# A nanobody against the sheet face of a DRBM domain-containing protein

An arginine stands out on a β-strand of the target, a DRBM domain-containing protein. It directly follows two phenylalanines, so a short stretch of chain offers both positive charge and aromatic surface.

Target sequence: MDVVELMEWLAERGCSVVFKADGERAQGRRWMVIVTGGALGAEGFFRADLSSAEACVEAALEHLAKQQISPFT

Starting nanobody: QLQLQESGPGLVKPSETLSLTCTVSGGSLLTEGYDLGWIRQPPGKGLEWIGDIDHTGEPSYNPSLENRVTISVDTSKNQFSLKLSSVTAADTAVYYCARFLPERGLVTNDGVRGQGTLVTVSS

Modelled complex:
């Protein structure tokens, strides 16, 4: 599952999703993902700052699995 | 112990600028490995990330707000601030300042976050 597929899947479930690459940040933190609300609940808030978009997707999917909210069974 | 405290007006008129200050005590404002930023929660809705600033002073903003938002620091007062221009009723929310520890992959809102301040946008 790539960035676009994950963002669409989360948006369909009412979440706000931010993916961002920030070239001014250190390479280990250049990418960020933020997921709030929707299926995560009103106080749901997940953020990861990692070295690649793929790492951010993986972290988000792991968090979703812990919340019993996964695109995979 | 690092502590964050929000301050600013609780009532702002439509079209004006919302302005909040976060005072940091018990530690340095700019610390390598940490970001300082703002989140908000509109009544009955989920949390929304507004933006943050890293230890070098580089900001990062939620793209949905970036045309209206500025986060800045004042190291002489150990404070950082939020300005959100052209507000409407949709900007009514509880606003929190927070310190983020990105190396953990998660923002710990229960560890280093202010208590929150309600800002109401009303004519």

All structures here are computed models, and the binding effects estimated from them have not been tested by experiment. Numbering runs sequentially along each chain, without an antibody scheme, and residues belong to the nanobody unless labelled as the target's.

In the starting design, our first lead, that arginine, target R47, forms salt bridges with the nanobody's D35 and D52, while V107 rests against it. W49 and F100 cover target F45, and L106 meets target F46. Each variant is made from the current lead, and its changes carry forward only if it replaces that lead.

## 1. D52W and F100Y

With D52W in CDR2 and F100Y in CDR3, predicted affinity decreases. Tryptophan removes the charge that pairs with target R47 and adds bulk, while tyrosine puts a hydroxyl on the ring lying against target F45. The variant has no reliable modelled placement, so its new contacts are unknown, and either change could be responsible.

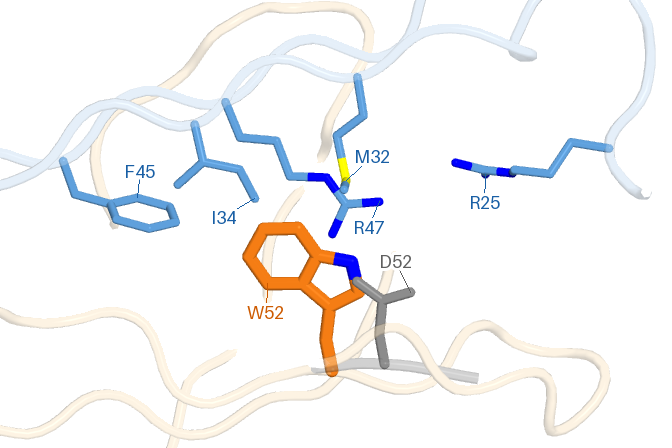
D52W near target R47, F45 and M32, with the old side chain gray, the new one orange and target residues blue. Dashes in these pictures mark polar contacts in a single prediction; some don't hold up in repeat predictions, and the text doesn't count them.

## 2. G105R and L106I

The CDR3 pair G105R and L106I is inferior by the score. In the current lead, G105 grazes target A48 and L106 lies on target F46. Arginine adds bulk and positive charge near a basic patch, and isoleucine branches closer to the backbone. Either might disturb the loop, but the modelled complex is too uncertain to tell.

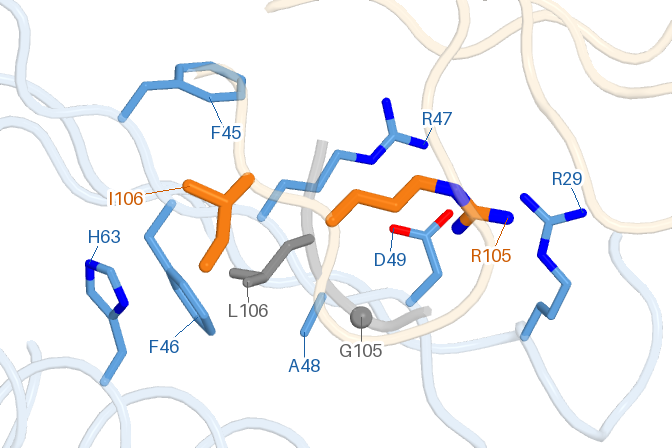
G105R and L106I beside target F46, R47 and A48.

## 3. S60T

S60T in CDR2 leaves predicted affinity about the same. Serine's hydrogen bond to target K20 gives way to threonine packing against target K20 and M32. The added methyl plausibly repays the lost polar contact, and the current lead keeps serine.

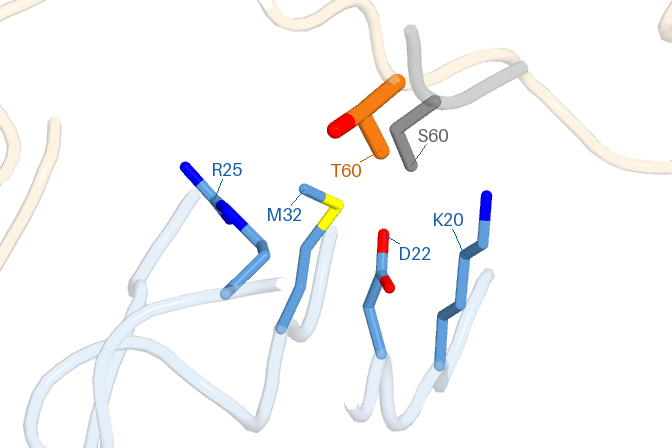
S60T with target K20, D22, R25 and M32.

## 4. D35A and L106E

Combining D35A in CDR1 with L106E in CDR3 is expected to give a weaker binder. Alanine gives up the salt bridges to target R25, R29 and R47, along with a close approach to the like-charged target D49. Glutamate puts a charge where leucine covers target F46, a likely cost. No dependable pose emerges, and the two effects cannot be separated.

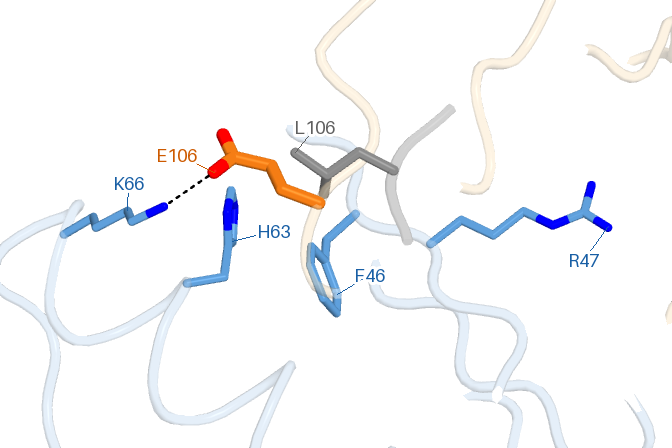
L106E among target F46, R47, H63 and K66.

## 5. G57E

G57E in CDR2 is about level with the current lead by the score and is not kept. Neither glycine nor glutamate holds a steady contact with the target, so the added acid apparently finds no partner.

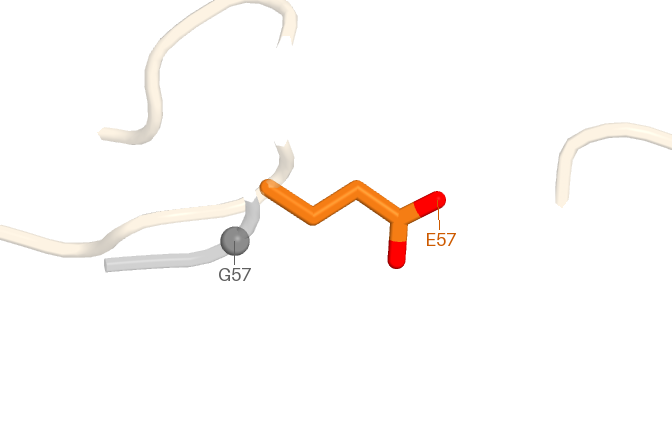
G57E, with no target residue close enough to draw.

## 6. S60W and V107Q

Predicted affinity decreases sharply with S60W in CDR2 and V107Q in CDR3. A large indole replaces the small hydroxyl that bonds to target K20, and a polar amide replaces the valine against target R47. Crowding and lost nonpolar packing are both reasonable suspects, though the variant cannot be placed well enough to check.

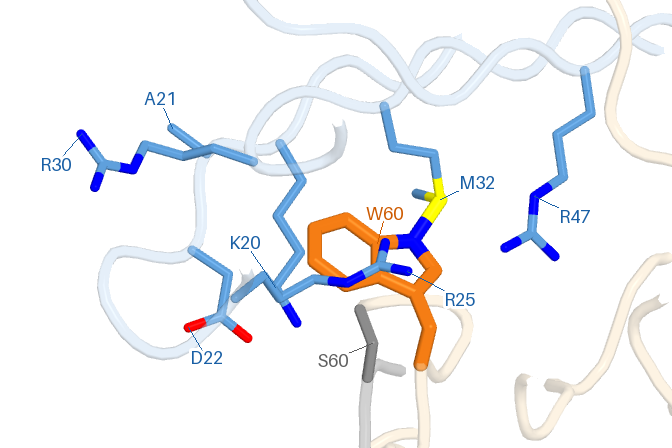
S60W near target K20, R25, M32 and R47.

## 7. D52E and S60G

Together, D52E and S60G in CDR2 are far inferior by the score. Glutamate keeps the charge that pairs with target R47 but carries it one carbon farther out, and glycine loses the hydroxyl that reaches target K20. The binding geometry is unresolved. A misplaced carboxylate or a looser backbone could each account for the loss.

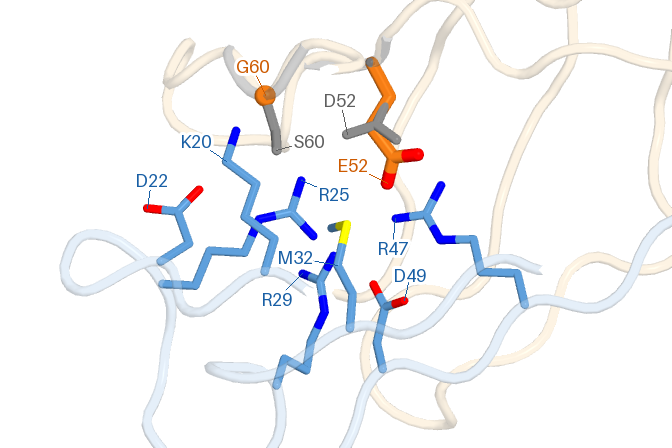
D52E and S60G laid onto the earlier design's pose, with target K20, R25 and R47.

## 8. D54I and S60R

D54I and S60R, both in CDR2, make little difference to predicted affinity. D54 only brushes target R29, whereas isoleucine packs against target R25. R60 trades serine's hydrogen bond for packing on target K20, R25 and M32 and a salt bridge to target D49, but it also approaches the positive target R25 and R47. Gains and repulsion may cancel, and neither change is retained.

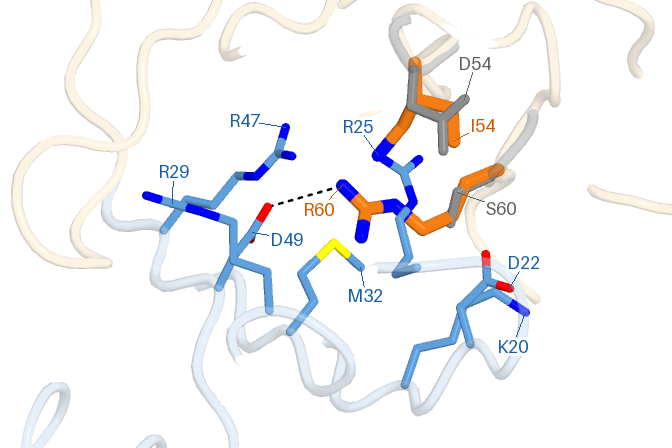
D54I and S60R among target K20, R25, R47 and D49.

## 9. N109S

The CDR3 change N109S is expected to bind about as well as the current lead. Asparagine makes only glancing contact with target F45, and the shorter serine has no lasting contact. There seems little to lose here in this pose, and N109 stays.

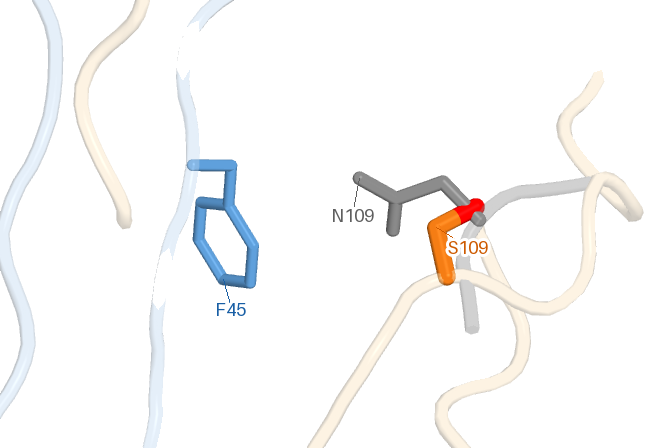
N109S beside target F45.

## 10. G105I and L106Y

With G105I and L106Y in CDR3, predicted affinity holds roughly steady. Isoleucine takes over target F46, previously covered by L106, and tyrosine settles on target F45. Meanwhile V107 loses its contact with target R47. The loop appears to redistribute its packing without net gain, and the pair is set aside.

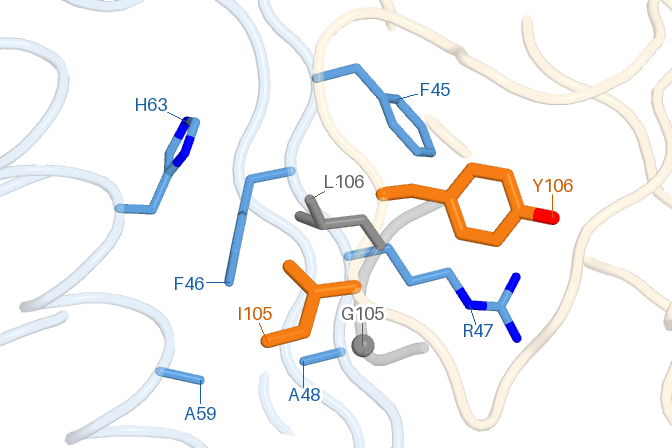
G105I and L106Y with target F45, F46 and R47.

## 11. Y61W and V107R

Y61W in CDR2 with V107R in CDR3 is inferior by the score. Y61 scarcely reaches target K20, while V107 lies directly on target R47. An arginine there could repel the target's own, but the variant has no trustworthy pose, and the larger ring at 61 may also contribute.

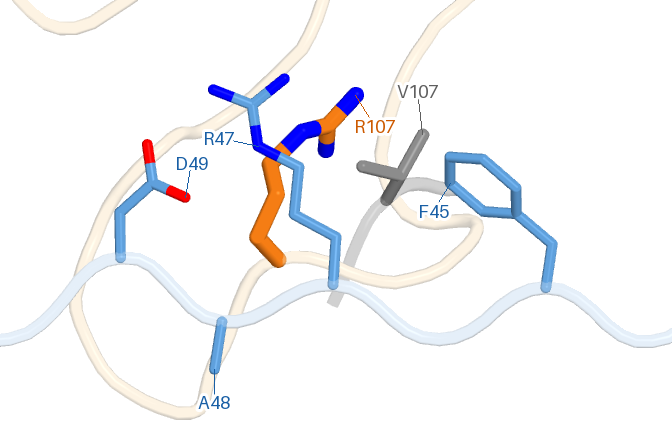
V107R laid onto the earlier design's pose, near target F45, R47 and D49.

## 12. F100Y

F100Y alone, in CDR3, decreases predicted affinity. Phenylalanine packs against target F45, and with tyrosine the complex is no longer modelled with confidence. Perhaps the hydroxyl lacks room or a hydrogen-bond partner. This change could therefore explain the loss in variant 1, although that does not clear D52W.

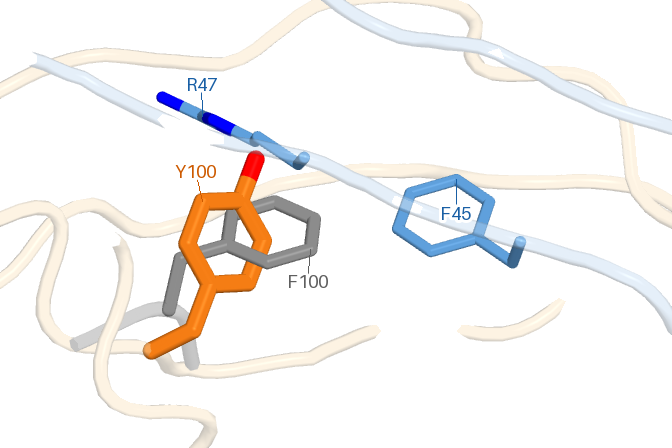
F100Y laid onto the earlier design's pose, beside target F45 and R47.

## 13. Y61T

Y61T in CDR2 is essentially equivalent by the score and is not adopted. Tyrosine and threonine both just skim target K20, suggesting that the aromatic ring contributes little to this interface.

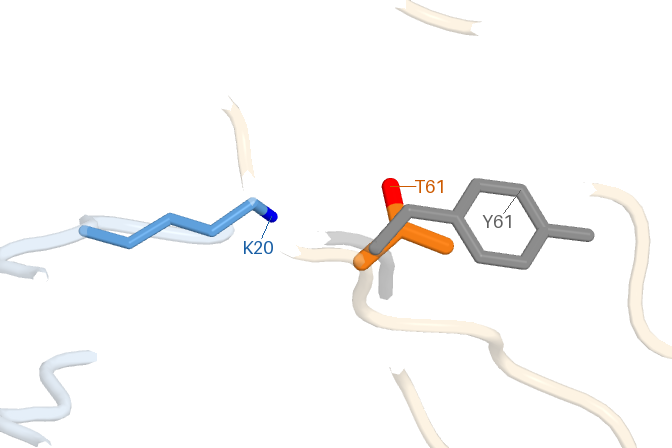
Y61T next to target K20.

## 14. S60K

S60K in CDR2 is expected to be a much weaker binder. Serine's hydrogen-bond partner is target K20, with target R25 nearby, so lysine may meet repulsion, though no clear pose shows it. Charge cannot be the whole explanation, since arginine is tolerated in variant 8. Its bridge to target D49, or the accompanying D54I, may make the difference.

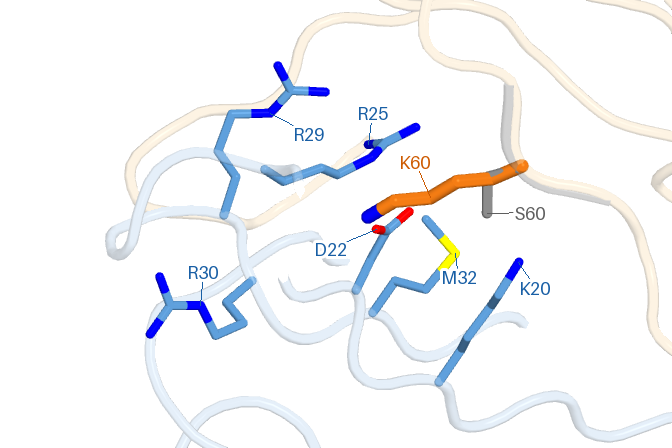
S60K laid onto the earlier design's pose, among target K20, R25 and R29.

## 15. F100E

F100E in CDR3 decreases predicted affinity steeply. The ring against target F45 becomes a carboxylate, which is costly to take out of water, and the nanobody finds no convincing placement. Taken with F100Y, this suggests a preference for a wholly nonpolar side chain, even with target R47 close by.

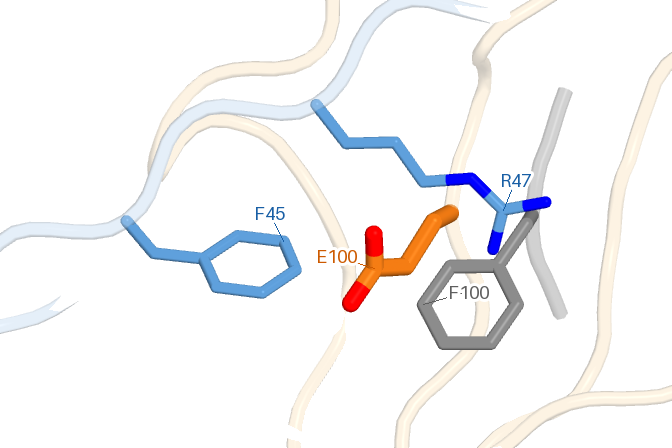
F100E near target F45 and R47.

## 16. D35N and L101K

D35N in CDR1 with L101K in CDR3 is far superior by the score and becomes the current lead. D35 bridges to target R25, R29 and R47 but sits close to the acidic target D49, whereas neutral N35 only grazes target R47. Position 101 has no steady target contact as leucine or lysine.

The pose also shifts. L106 gains packing against target H63 and P63 against target M32, while E66 comes near the like-charged target D22. Q41 and L47 lose their hydrogen bonds to the backbone of target A42, and W49 leaves target M32. Neutralizing D35 may relieve repulsion and let the nanobody settle differently, but L101K could act indirectly on CDR3, so the credit belongs to the pair. Salt bridges in a model are evidently not always worth preserving.

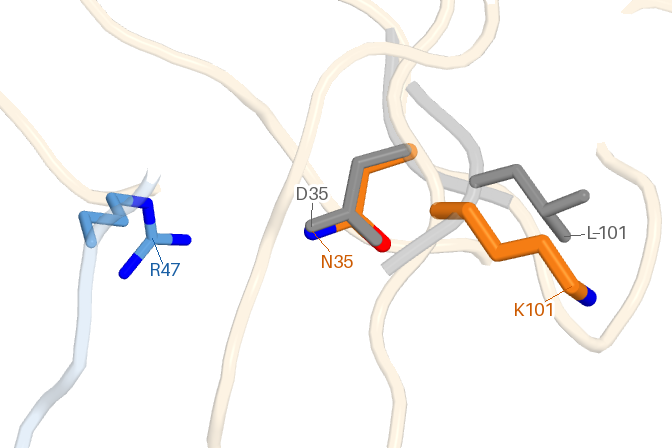
D35N and L101K with target R47, the old binder laid onto the new pose.

## 17. Y61M and G105I

Adding Y61M in CDR2 and G105I in CDR3 greatly decreases predicted affinity. In the current lead, Y61 lightly touches target M32, and G105 skims target R47, A48 and D49. The variant's own contacts cannot be established. G105I is tolerated in variant 10, but alongside L106Y and before the pose shifts. The loop may now need glycine's small size or flexibility, although Y61M cannot be excluded.

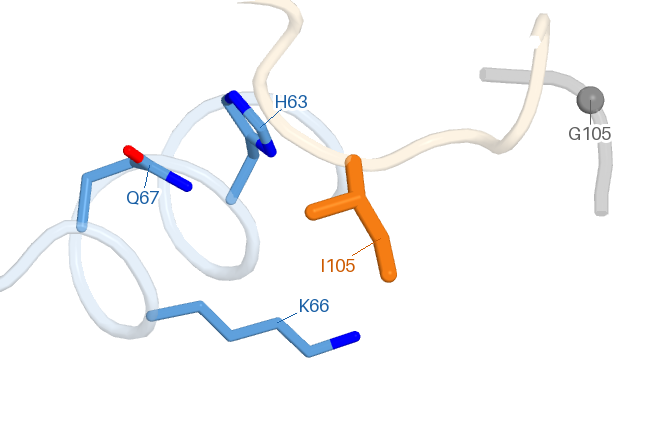
G105I laid onto the earlier design's pose, near target H63, K66 and Q67.

## 18. T31I

With T31I in CDR1, predicted affinity increases, and this variant becomes the current lead. Neither threonine nor isoleucine contacts the target steadily, so local contacts do not explain the gain. Elsewhere, I39 gains packing on target F45 and E58 on target R29, and L47 recovers its backbone hydrogen bond with target A42. T108 loses its packing on target F46, as does R113 on target E43. An indirect adjustment of the fit is plausible.

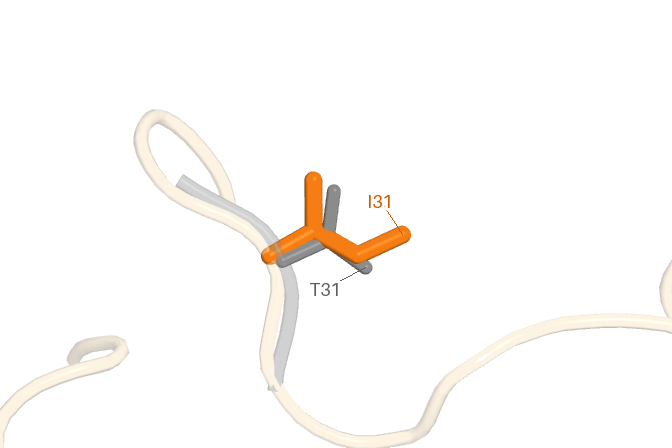
T31I, with the old binder laid onto the new pose and no target residue near enough to draw.

## 19. L106Q

L106Q in CDR3 is expected to be a far weaker binder. Leucine lies against target F46, A59 and H63, where strand meets helix. Glutamine keeps the contacts with target F46 and A59 and hydrogen-bonds to target E62, but loses target H63. P63 also gains packing on target V18, and V107 on target F45. These additions apparently cannot repay putting a polar amide in a largely nonpolar niche.

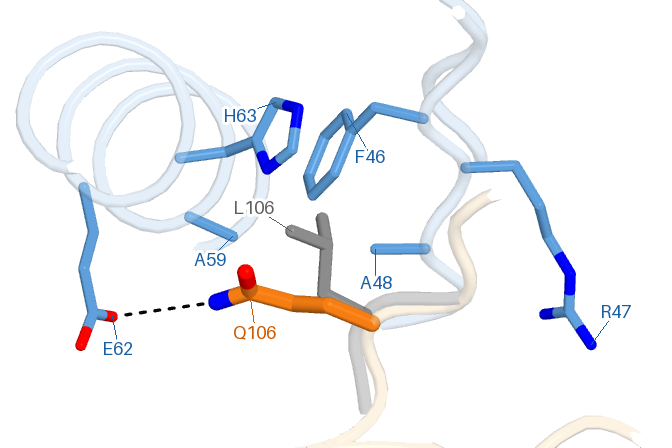
L106Q among target F46, A59, E62 and H63.

## What this target wants from a binder

The best design overall is variant 18, which carries T31I, D35N and L101K. It is far superior to the start by the score, and its interface is predicted with confidence.

Final nanobody: QLQLQESGPGLVKPSETLSLTCTVSGGSLLIEGYNLGWIRQPPGKGLEWIGDIDHTGEPSYNPSLENRVTISVDTSKNQFSLKLSSVTAADTAVYYCARFKPERGLVTNDGVRGQGTLVTVSS

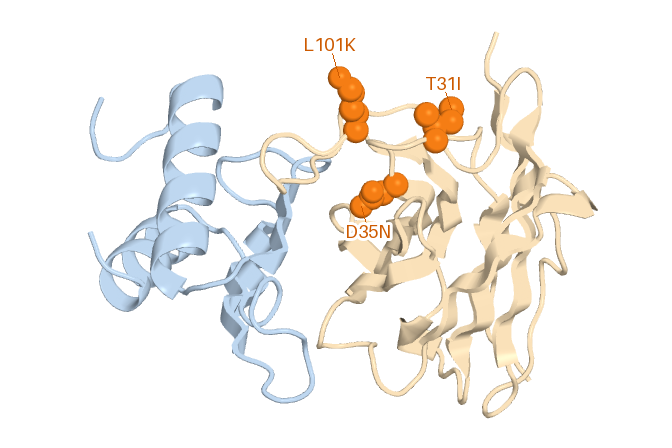
The whole final complex, with the target pale blue, the binder pale orange and side chains that differ from the start as orange spheres.

The predictions favor nonpolar cover for the target's phenylalanines. I39, W49 and F100 gather on target F45, and L106 fits against target F46 and the neighboring helix. Single changes give the clearest support for phenylalanine at 100 and leucine at 106. Target R47 receives a salt bridge from D52, packing from W49 and V107, and a backbone hydrogen bond from V107. A short acid at 52 and a compact hydrophobic residue at 107 look preferable, though both are changed only in pairs.

Polar contacts surround this core. The small hydroxyl residue S60 hydrogen-bonds to target R25, R29 and D49. Salt bridges join E58 to target R29, E66 to target K20, E103 to target K66, R104 to target E62 and R113 to target E43, although no variant tests those bridges directly.

The predictions also favor neutral asparagine at 35 together with lysine at 101, and isoleucine at 31, despite their scant contact with the target. They argue against tyrosine or glutamate at 100, glutamine at 106 and lysine at 60, and more tentatively against polar residues at 107 or bulk at 105 in the shifted pose.